Substitutions in a minibinder against a PC4 domain protein

The target is a transcriptional coactivator p15 (PC4) C-terminal domain-containing protein from unclassified Elusimicrobiota. Every structure and binding effect described here is computed, and none is measured.

Target sequence: MRKRIGDPLTIFMNATPVAKIAKTRLEEIRVSVLRNNKVDVRTYFHYPQEPEPKPTKKGLMLSFKYIPQILAAFGKLLKDEKYEFNLLLNETEKEQLKTYTGDYKGARLVHIRSFYRKEGVFQPGKGIAFPRGLLVPVIDALKRAEELKD

Starting binder: DNFPGINMYPLYLIEDFLDMMENELEEKGLDTKEAKRLKKMTKKVFKTGDEKLYKKLVKETEKFEKKVEAQ

The predicted pose of the binder on its target:
Amino acid sequence: MRKRIGDPLTIFMNATPVAKIAKTRLEEIRVSVLRNNKVDVRTYFHYPQEPEPKPTKKGLMLSFKYIPQILAAFGKLLKDEKYEFNLLLNETEKEQLKTYTGDYKGARLVHIRSFYRKEGVFQPGKGIAFPRGLLVPVIDALKRAEELKD
Amino acid sequence: DNFPGINMYPLYLIEDFLDMMENELEEKGLDTKEAKRLKKMTKKVFKTGDEKLYKKLVKETEKFEKKVEAQ
Repeated sequence: MRKRIGDPLTIFMNATPVAKIAKTRLEEIRVSVLRNNKVDVRTYFHYPQEPEPKPTKKGLMLSFKYIPQILAAFGKLLKDEKYEFNLLLNETEKEQLKTYTGDYKGARLVHIRSFYRKEGVFQPGKGIAFPRGLLVPVIDALKRAEELKD
Repeated sequence: DNFPGINMYPLYLIEDFLDMMENELEEKGLDTKEAKRLKKMTKKVFKTGDEKLYKKLVKETEKFEKKVEAQ
């Protein structure tokens, strides 16, 4: 019996989003709890005339062990719009996981992003970015994900 | 990326899962060869859109996930 192409892996069972956060008219961020104490944070894109948005490569899976440090940084930025951070959450020889603030076309963005080593230099890889204005719903989503992580 | 016959969501999640498992296994001093092999296969699927390789990747990653979970 052929398994349906693209069926989710067993580690993705119950990957129901705990939050869907409008980012732009056509984009939403979804936060989904996965098995084995992981969370997926990912941009979904709404195509015209499609009933459901589709996931994009703009996102990443995170271990819950990084969430407390992420929430602390986000909380400080929520309280002080001038707060800036650039936190290294994890590093191996080949990869860094970071959360940081940055500017893009005059807007302050918040990132969670992996970096990979290429030719001796870490370069940006998969991740998510969103404007500071979305901190409240993102913080709430991550806290809710922590409540469901068992 | 838009390859007929391939669901992109599992590919995104497989890539992230394999990166994470390689790191965790390395921290525990456990064998990372299967994670590395599957990461190479994932990159090839992203490059080629080969549906047969995609089906193999999904099946072998599920097997790997169950093995790691049992540890």

The 71-residue binder lays its first helix across the target's strands and neighbouring loops, with its third helix alongside. Binder Leu13, Phe17 and Met20 gather around target Met61. Each variant is made from the best design so far, the incumbent, and compared with it. Substitutions are always in the binder.

Binder Leu13 rests against target Phe12, Asp40 and Met61, and Glu24 pairs with target Lys38. What follows from changing leucine 13 to isoleucine and glutamate 24 to tyrosine?

Prediction: The variant ranks lower, and no reliable pose emerges. Altered packing or the loss of a charge partner could be responsible.

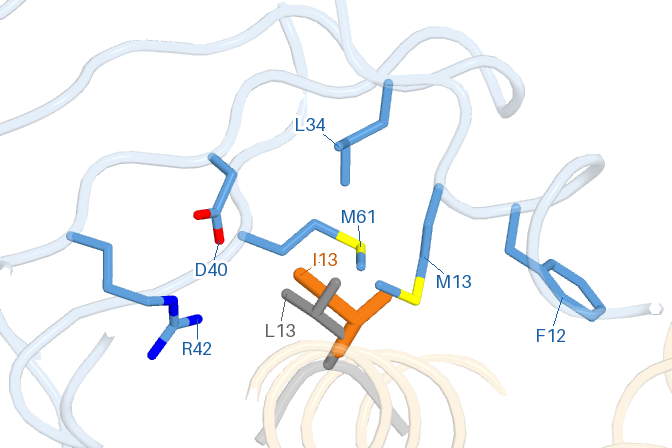
Leucine 13 to isoleucine near target Phe12, Asp40 and Met61, with the old side chain gray, the new one orange and target residues blue. Each close-up shows one of several predicted models, with close polar atoms joined by dashes; the text follows the consensus of the predictions, so the two can differ.

Binder Asp16, though close to target Asp40, forms salt bridges with target Arg42 and Lys126 and hydrogen-bonds to the Met61 backbone. Glu69 pairs with target Arg35. What about aspartate 16 to glutamate with glutamate 69 to arginine?

Prediction: Predicted affinity falls, and the binder's placement becomes uncertain. Glutamate may be too long for this network, or Arg69 may repel target Arg35.

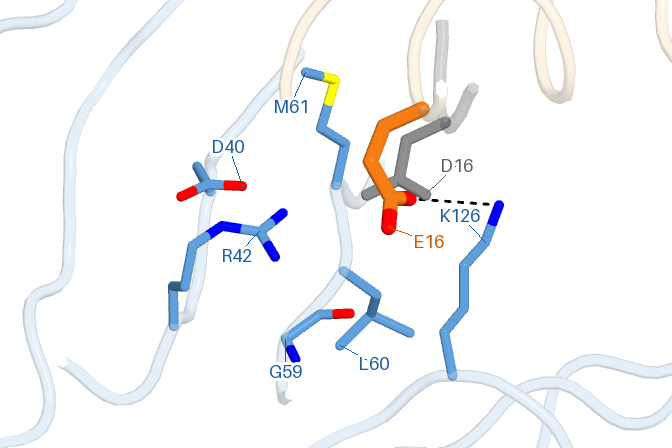
Aspartate 16 to glutamate, with target Asp40, Arg42, Met61 and Lys126.

How does aspartate 16 to valine fare alone, at that same polar site?

Prediction: It ranks lower, without a dependable pose. Valine's side chain offers neither salt bridges nor hydrogen bonds, which suggests these outweigh any repulsion from target Asp40.

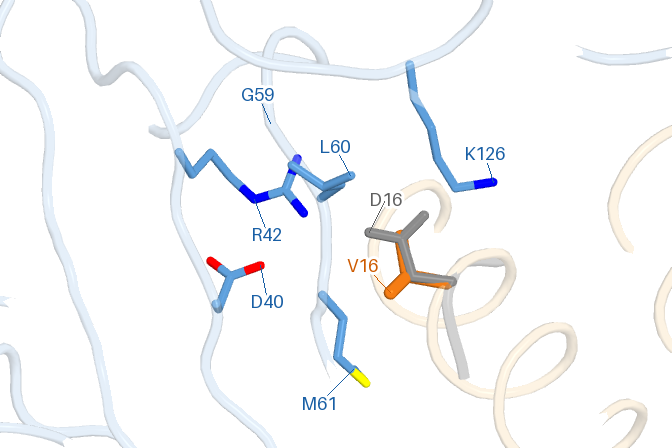
Aspartate 16 to valine, laid onto the earlier pose beside target Arg42, Met61 and Lys126.

Binder Leu13 sits by target Phe12, Asp40 and Met61, and Glu65 touches target Ile11. What do leucine 13 to valine and glutamate 65 to valine do?

Prediction: The ranking is about unchanged, so the incumbent stays. The pose shifts: Val13 meets target Arg42, Val65 has no steady partner, and binder Asp16 loses its backbone hydrogen bond. Binder Phe17 reaches target Lys38, perhaps compensating.

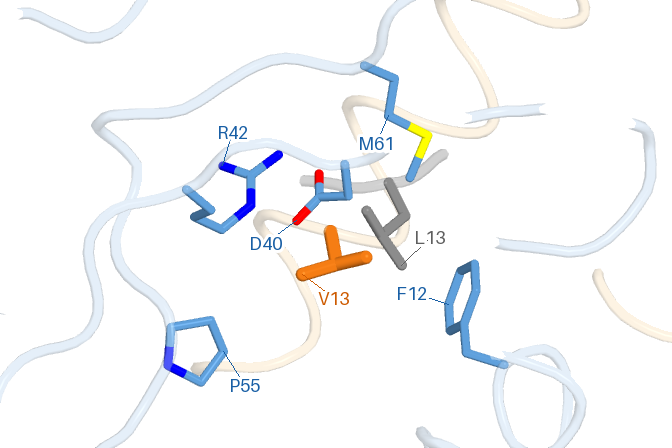
Leucine 13 to valine, with target Phe12, Arg42 and Met61.

Binder Phe17 lies against target Ile11 and Met61, while Met21 grazes target Lys38. What comes of phenylalanine 17 to arginine and methionine 21 to isoleucine?

Prediction: Predicted affinity falls, with no convincing pose. A positive charge on a greasy patch near target Lys38 is a plausible cause, though the substitutions are not separated.

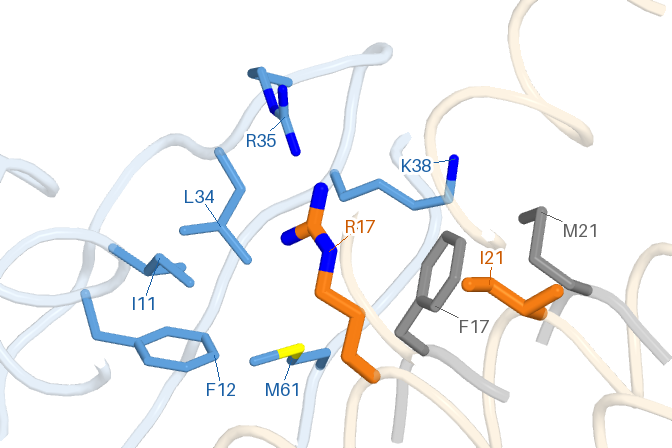
Phenylalanine 17 to arginine and methionine 21 to isoleucine, near target Ile11, Lys38 and Met61.

Binder Pro10, in the first helix, only brushes target Asp7. What is the effect of proline 10 to glutamate?

Prediction: Predicted affinity rises sharply, and this variant becomes the incumbent. Glu10 hydrogen-bonds to target Thr10 and packs against it and Met13. Binder Tyr12, Leu13 and Phe17 add contacts with target Pro55, Leu34 and Lys38 respectively, although Glu69 loses its salt bridge. A longer, polar side chain probably anchors the target loop as proline cannot.

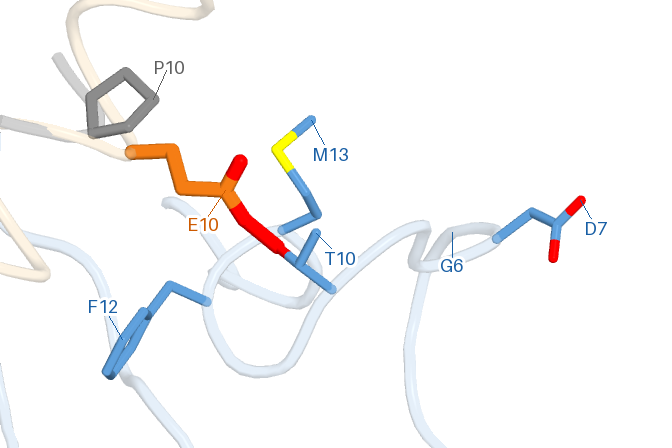
Proline 10 to glutamate, with target Asp7, Thr10 and Met13.

Binder Asn23 touches target Thr92 and hydrogen-bonds to Glu95. How does asparagine 23 to lysine compare?

Prediction: The variant ranks lower, even though Lys23 forms a salt bridge with target Glu95. Contacts around binder Glu10 rearrange, and Glu65 leaves target Ile11. An exposed charge pair may be worth less than asparagine's compact fit.

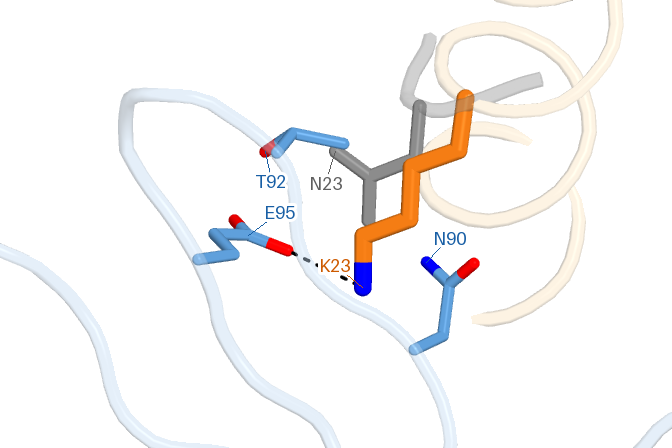
Asparagine 23 to lysine, with target Thr92 and Glu95.

Binder Tyr12 leans on target Pro55, Thr56 and Lys57. What happens with tyrosine 12 to glutamate?

Prediction: Predicted affinity falls steeply, and the pose is no longer trustworthy. This loop seems to need a broad ring, which a charge near target Lys57 cannot replace.

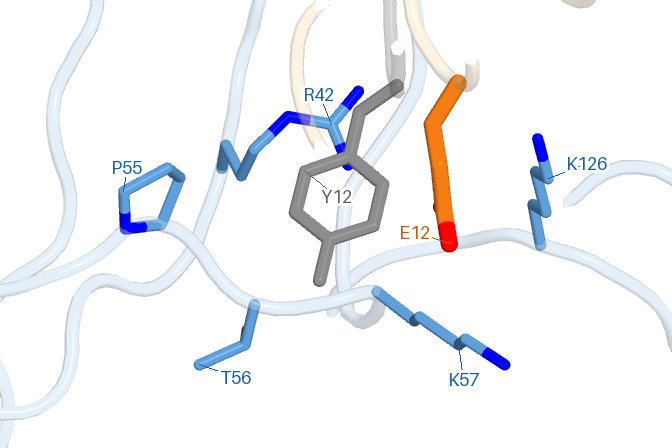
Tyrosine 12 to glutamate, with target Pro55, Thr56 and Lys57.

Binder Glu27 now just skims target Asn90, and Lys36, in the second helix, has no steady partner. What of glutamate 27 to glutamine with lysine 36 to glutamate?

Prediction: The pair ranks higher and is carried forward. Gln27 hydrogen-bonds to target Asn90 and the Glu91 backbone and rests on Thr92, while Glu36 makes no lasting contact. Binder Glu10 and Asn23 also gain hydrogen bonds. An amide can donate such bonds and likely suits this acidic strand, but neither substitution is tested alone.

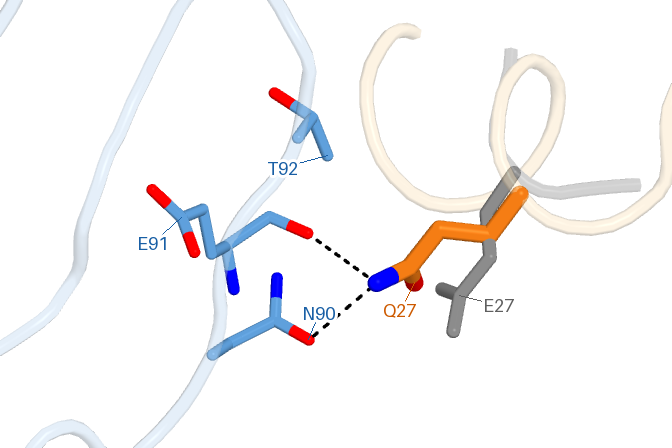
Glutamate 27 to glutamine, with target Asn90, Glu91 and Thr92.

Binder Asn7, in a loop, touches target Pro8, and Glu26 grazes target Thr92 and Glu93. Where do asparagine 7 to glutamate and glutamate 26 to serine leave the design?

Prediction: It ranks lower. Glu7 still touches target Pro8, and Ser26 makes no steady contact. These small differences do not explain the drop.

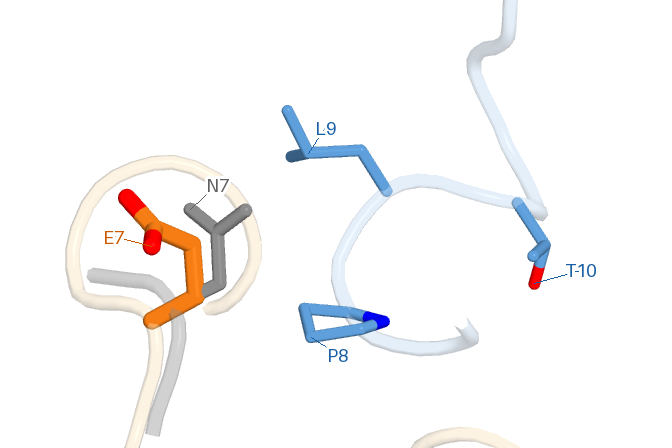
Asparagine 7 to glutamate, with target Pro8, Leu9 and Thr10.

Binder Phe17 now sits against target Phe12, Lys38 and Met61, while Glu65 pairs with target Arg35 and hydrogen-bonds to Asn36. What results from phenylalanine 17 to methionine and glutamate 65 to glutamine?

Prediction: The variant ranks far lower. Met17 trades target Lys38 for Ile11, Gln65 loses both polar links, and binder Glu10 loses a hydrogen bond to the target Ile11 backbone. Both the missing ring and the missing charge may contribute.

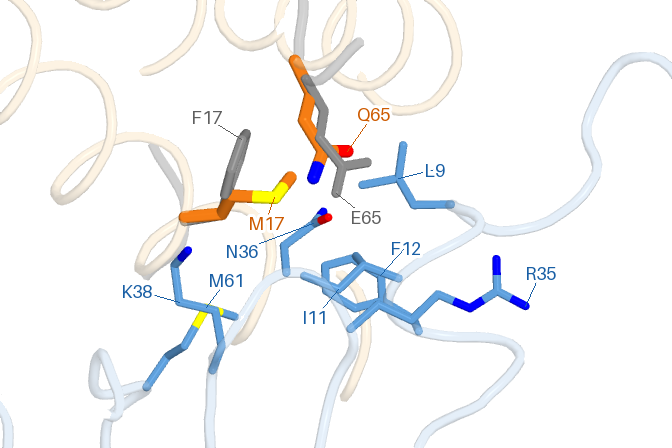
Phenylalanine 17 to methionine and glutamate 65 to glutamine, with target Phe12, Arg35, Asn36, Lys38 and Met61.

Binder Tyr9 hydrogen-bonds to target Asp40 and packs against Arg42 and Pro55, while Tyr12 meets target Thr56 and Lys57. What about tyrosine 9 to phenylalanine with tyrosine 12 to tryptophan?

Prediction: Predicted affinity falls. Phe9 keeps its packing, and Trp12 adds target Pro55. The lost hydroxyl bond to target Asp40 may be the cost, although tryptophan's bulk could also matter.

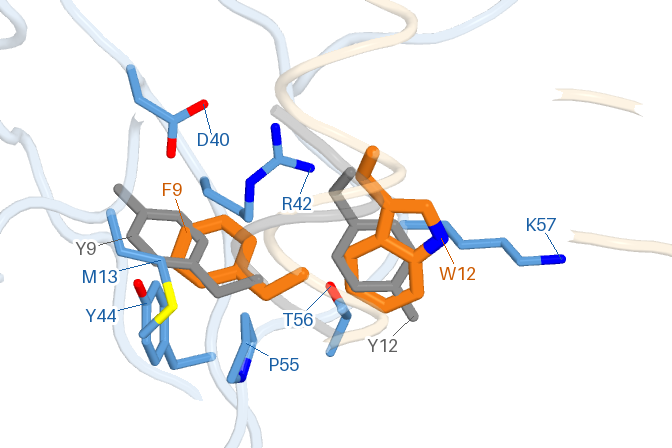
Tyrosine 9 to phenylalanine and tyrosine 12 to tryptophan, with target Asp40, Arg42, Pro55 and Lys57.

Binder Phe17 contacts target Phe12, Lys38 and Met61, and Asp19 pairs with target Lys126 while lying near the like-charged Glu95. How do phenylalanine 17 to tryptophan and aspartate 19 to lysine fare?

Prediction: The variant ranks about level, and the incumbent stands. Trp17 keeps the same partners, and Lys19 scarcely reaches either of its neighbours. A larger ring seems tolerated, and relief from repulsion may offset the lost salt bridge.

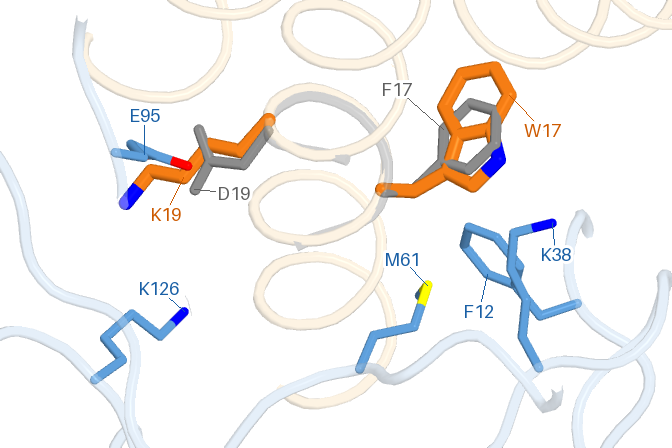
Phenylalanine 17 to tryptophan and aspartate 19 to lysine, with target Phe12, Met61, Glu95 and Lys126.

Binder Asn23 now hydrogen-bonds to both target Thr92 and Glu95. What does asparagine 23 to valine do?

Prediction: Predicted affinity falls a long way. Val23 touches both residues but hydrogen-bonds to neither. Taken with the lysine variant, this points to a need for a short, neutral, polar side chain.

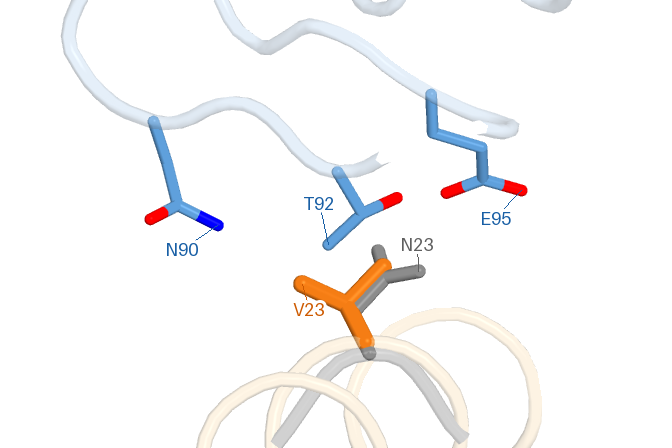
Asparagine 23 to valine, with target Asn90, Thr92 and Glu95.

Binder Asp19 lies between target Lys126 and Glu95, and Lys55, in the third helix, has no steady target contact. What follows from aspartate 19 to asparagine and lysine 55 to arginine?

Prediction: This variant ranks higher and replaces the incumbent. Asn19 gives up the salt bridge but hydrogen-bonds to target Glu95, and Arg55 remains without a partner. Turning repulsion into a hydrogen bond is the likely benefit, though Arg55 may contribute.

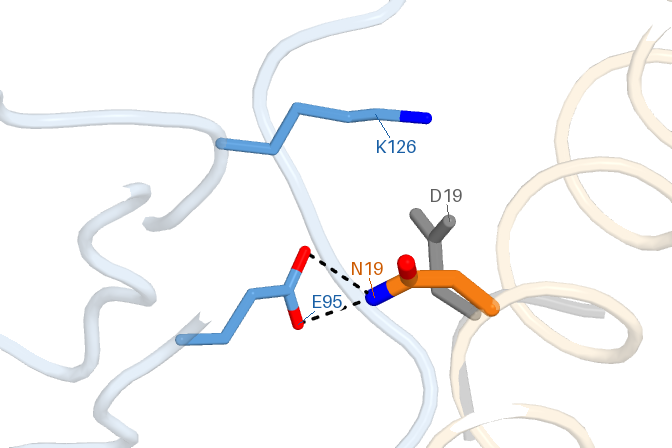
Aspartate 19 to asparagine, with target Glu95 and Lys126.

Binder Phe17 still meets target Phe12, Lys38 and Met61, and Glu65 holds target Arg35 and Asn36. What comes of phenylalanine 17 to tyrosine with glutamate 65 to threonine?

Prediction: The variant ranks lower. Tyr17 keeps the ring's contacts, but Thr65 loses both polar links, and binder Glu69 switches from target Lys38 to Arg35. Losing those links may matter in this pose, though the added tyrosine hydroxyl could share the blame.

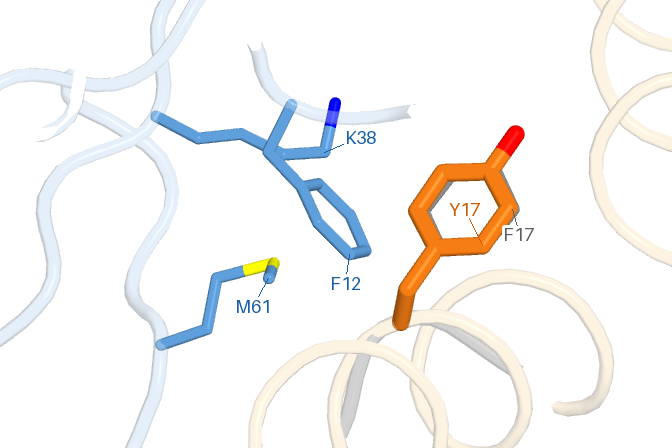
Phenylalanine 17 to tyrosine, with target Phe12, Lys38 and Met61.

The best design overall carries proline 10 to glutamate, aspartate 19 to asparagine, glutamate 27 to glutamine, lysine 36 to glutamate and lysine 55 to arginine. It ranks far higher than the start, with a confidently modelled interface.

Final binder: DNFPGINMYELYLIEDFLNMMENELEQKGLDTKEAERLKKMTKKVFKTGDEKLYRKLVKETEKFEKKVEAQ

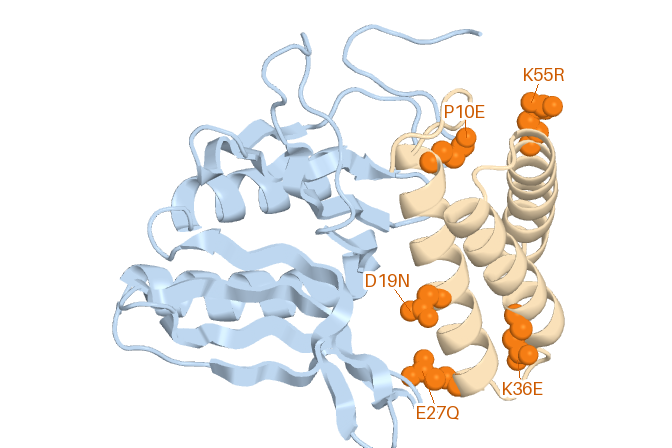
The final complex, with the target pale blue, the binder pale orange and the substituted side chains as orange spheres.

The predictions favor a first helix with a hydrophobic centre and well-matched polar edges. Binder Leu13, Phe17 and Met20 cover target Met61, and Tyr12 lies along the target loop at Thr56 and Lys57. Single substitutions support Glu10 against target Thr10, Tyr12, Asp16 between target Arg42 and Lys126, and Asn23 beside target Thr92 and Glu95.

Paired substitutions suggest, less firmly, neutral amides at binder positions 19 and 27 facing the target's acidic strand, an aromatic ring at 17, Tyr9 bonded to target Asp40, and Glu65 where it can reach target Arg35. The predictions argue against proline at 10, glutamate at 12, valine at 16 or 23, and lysine at 23, despite the salt bridge it makes.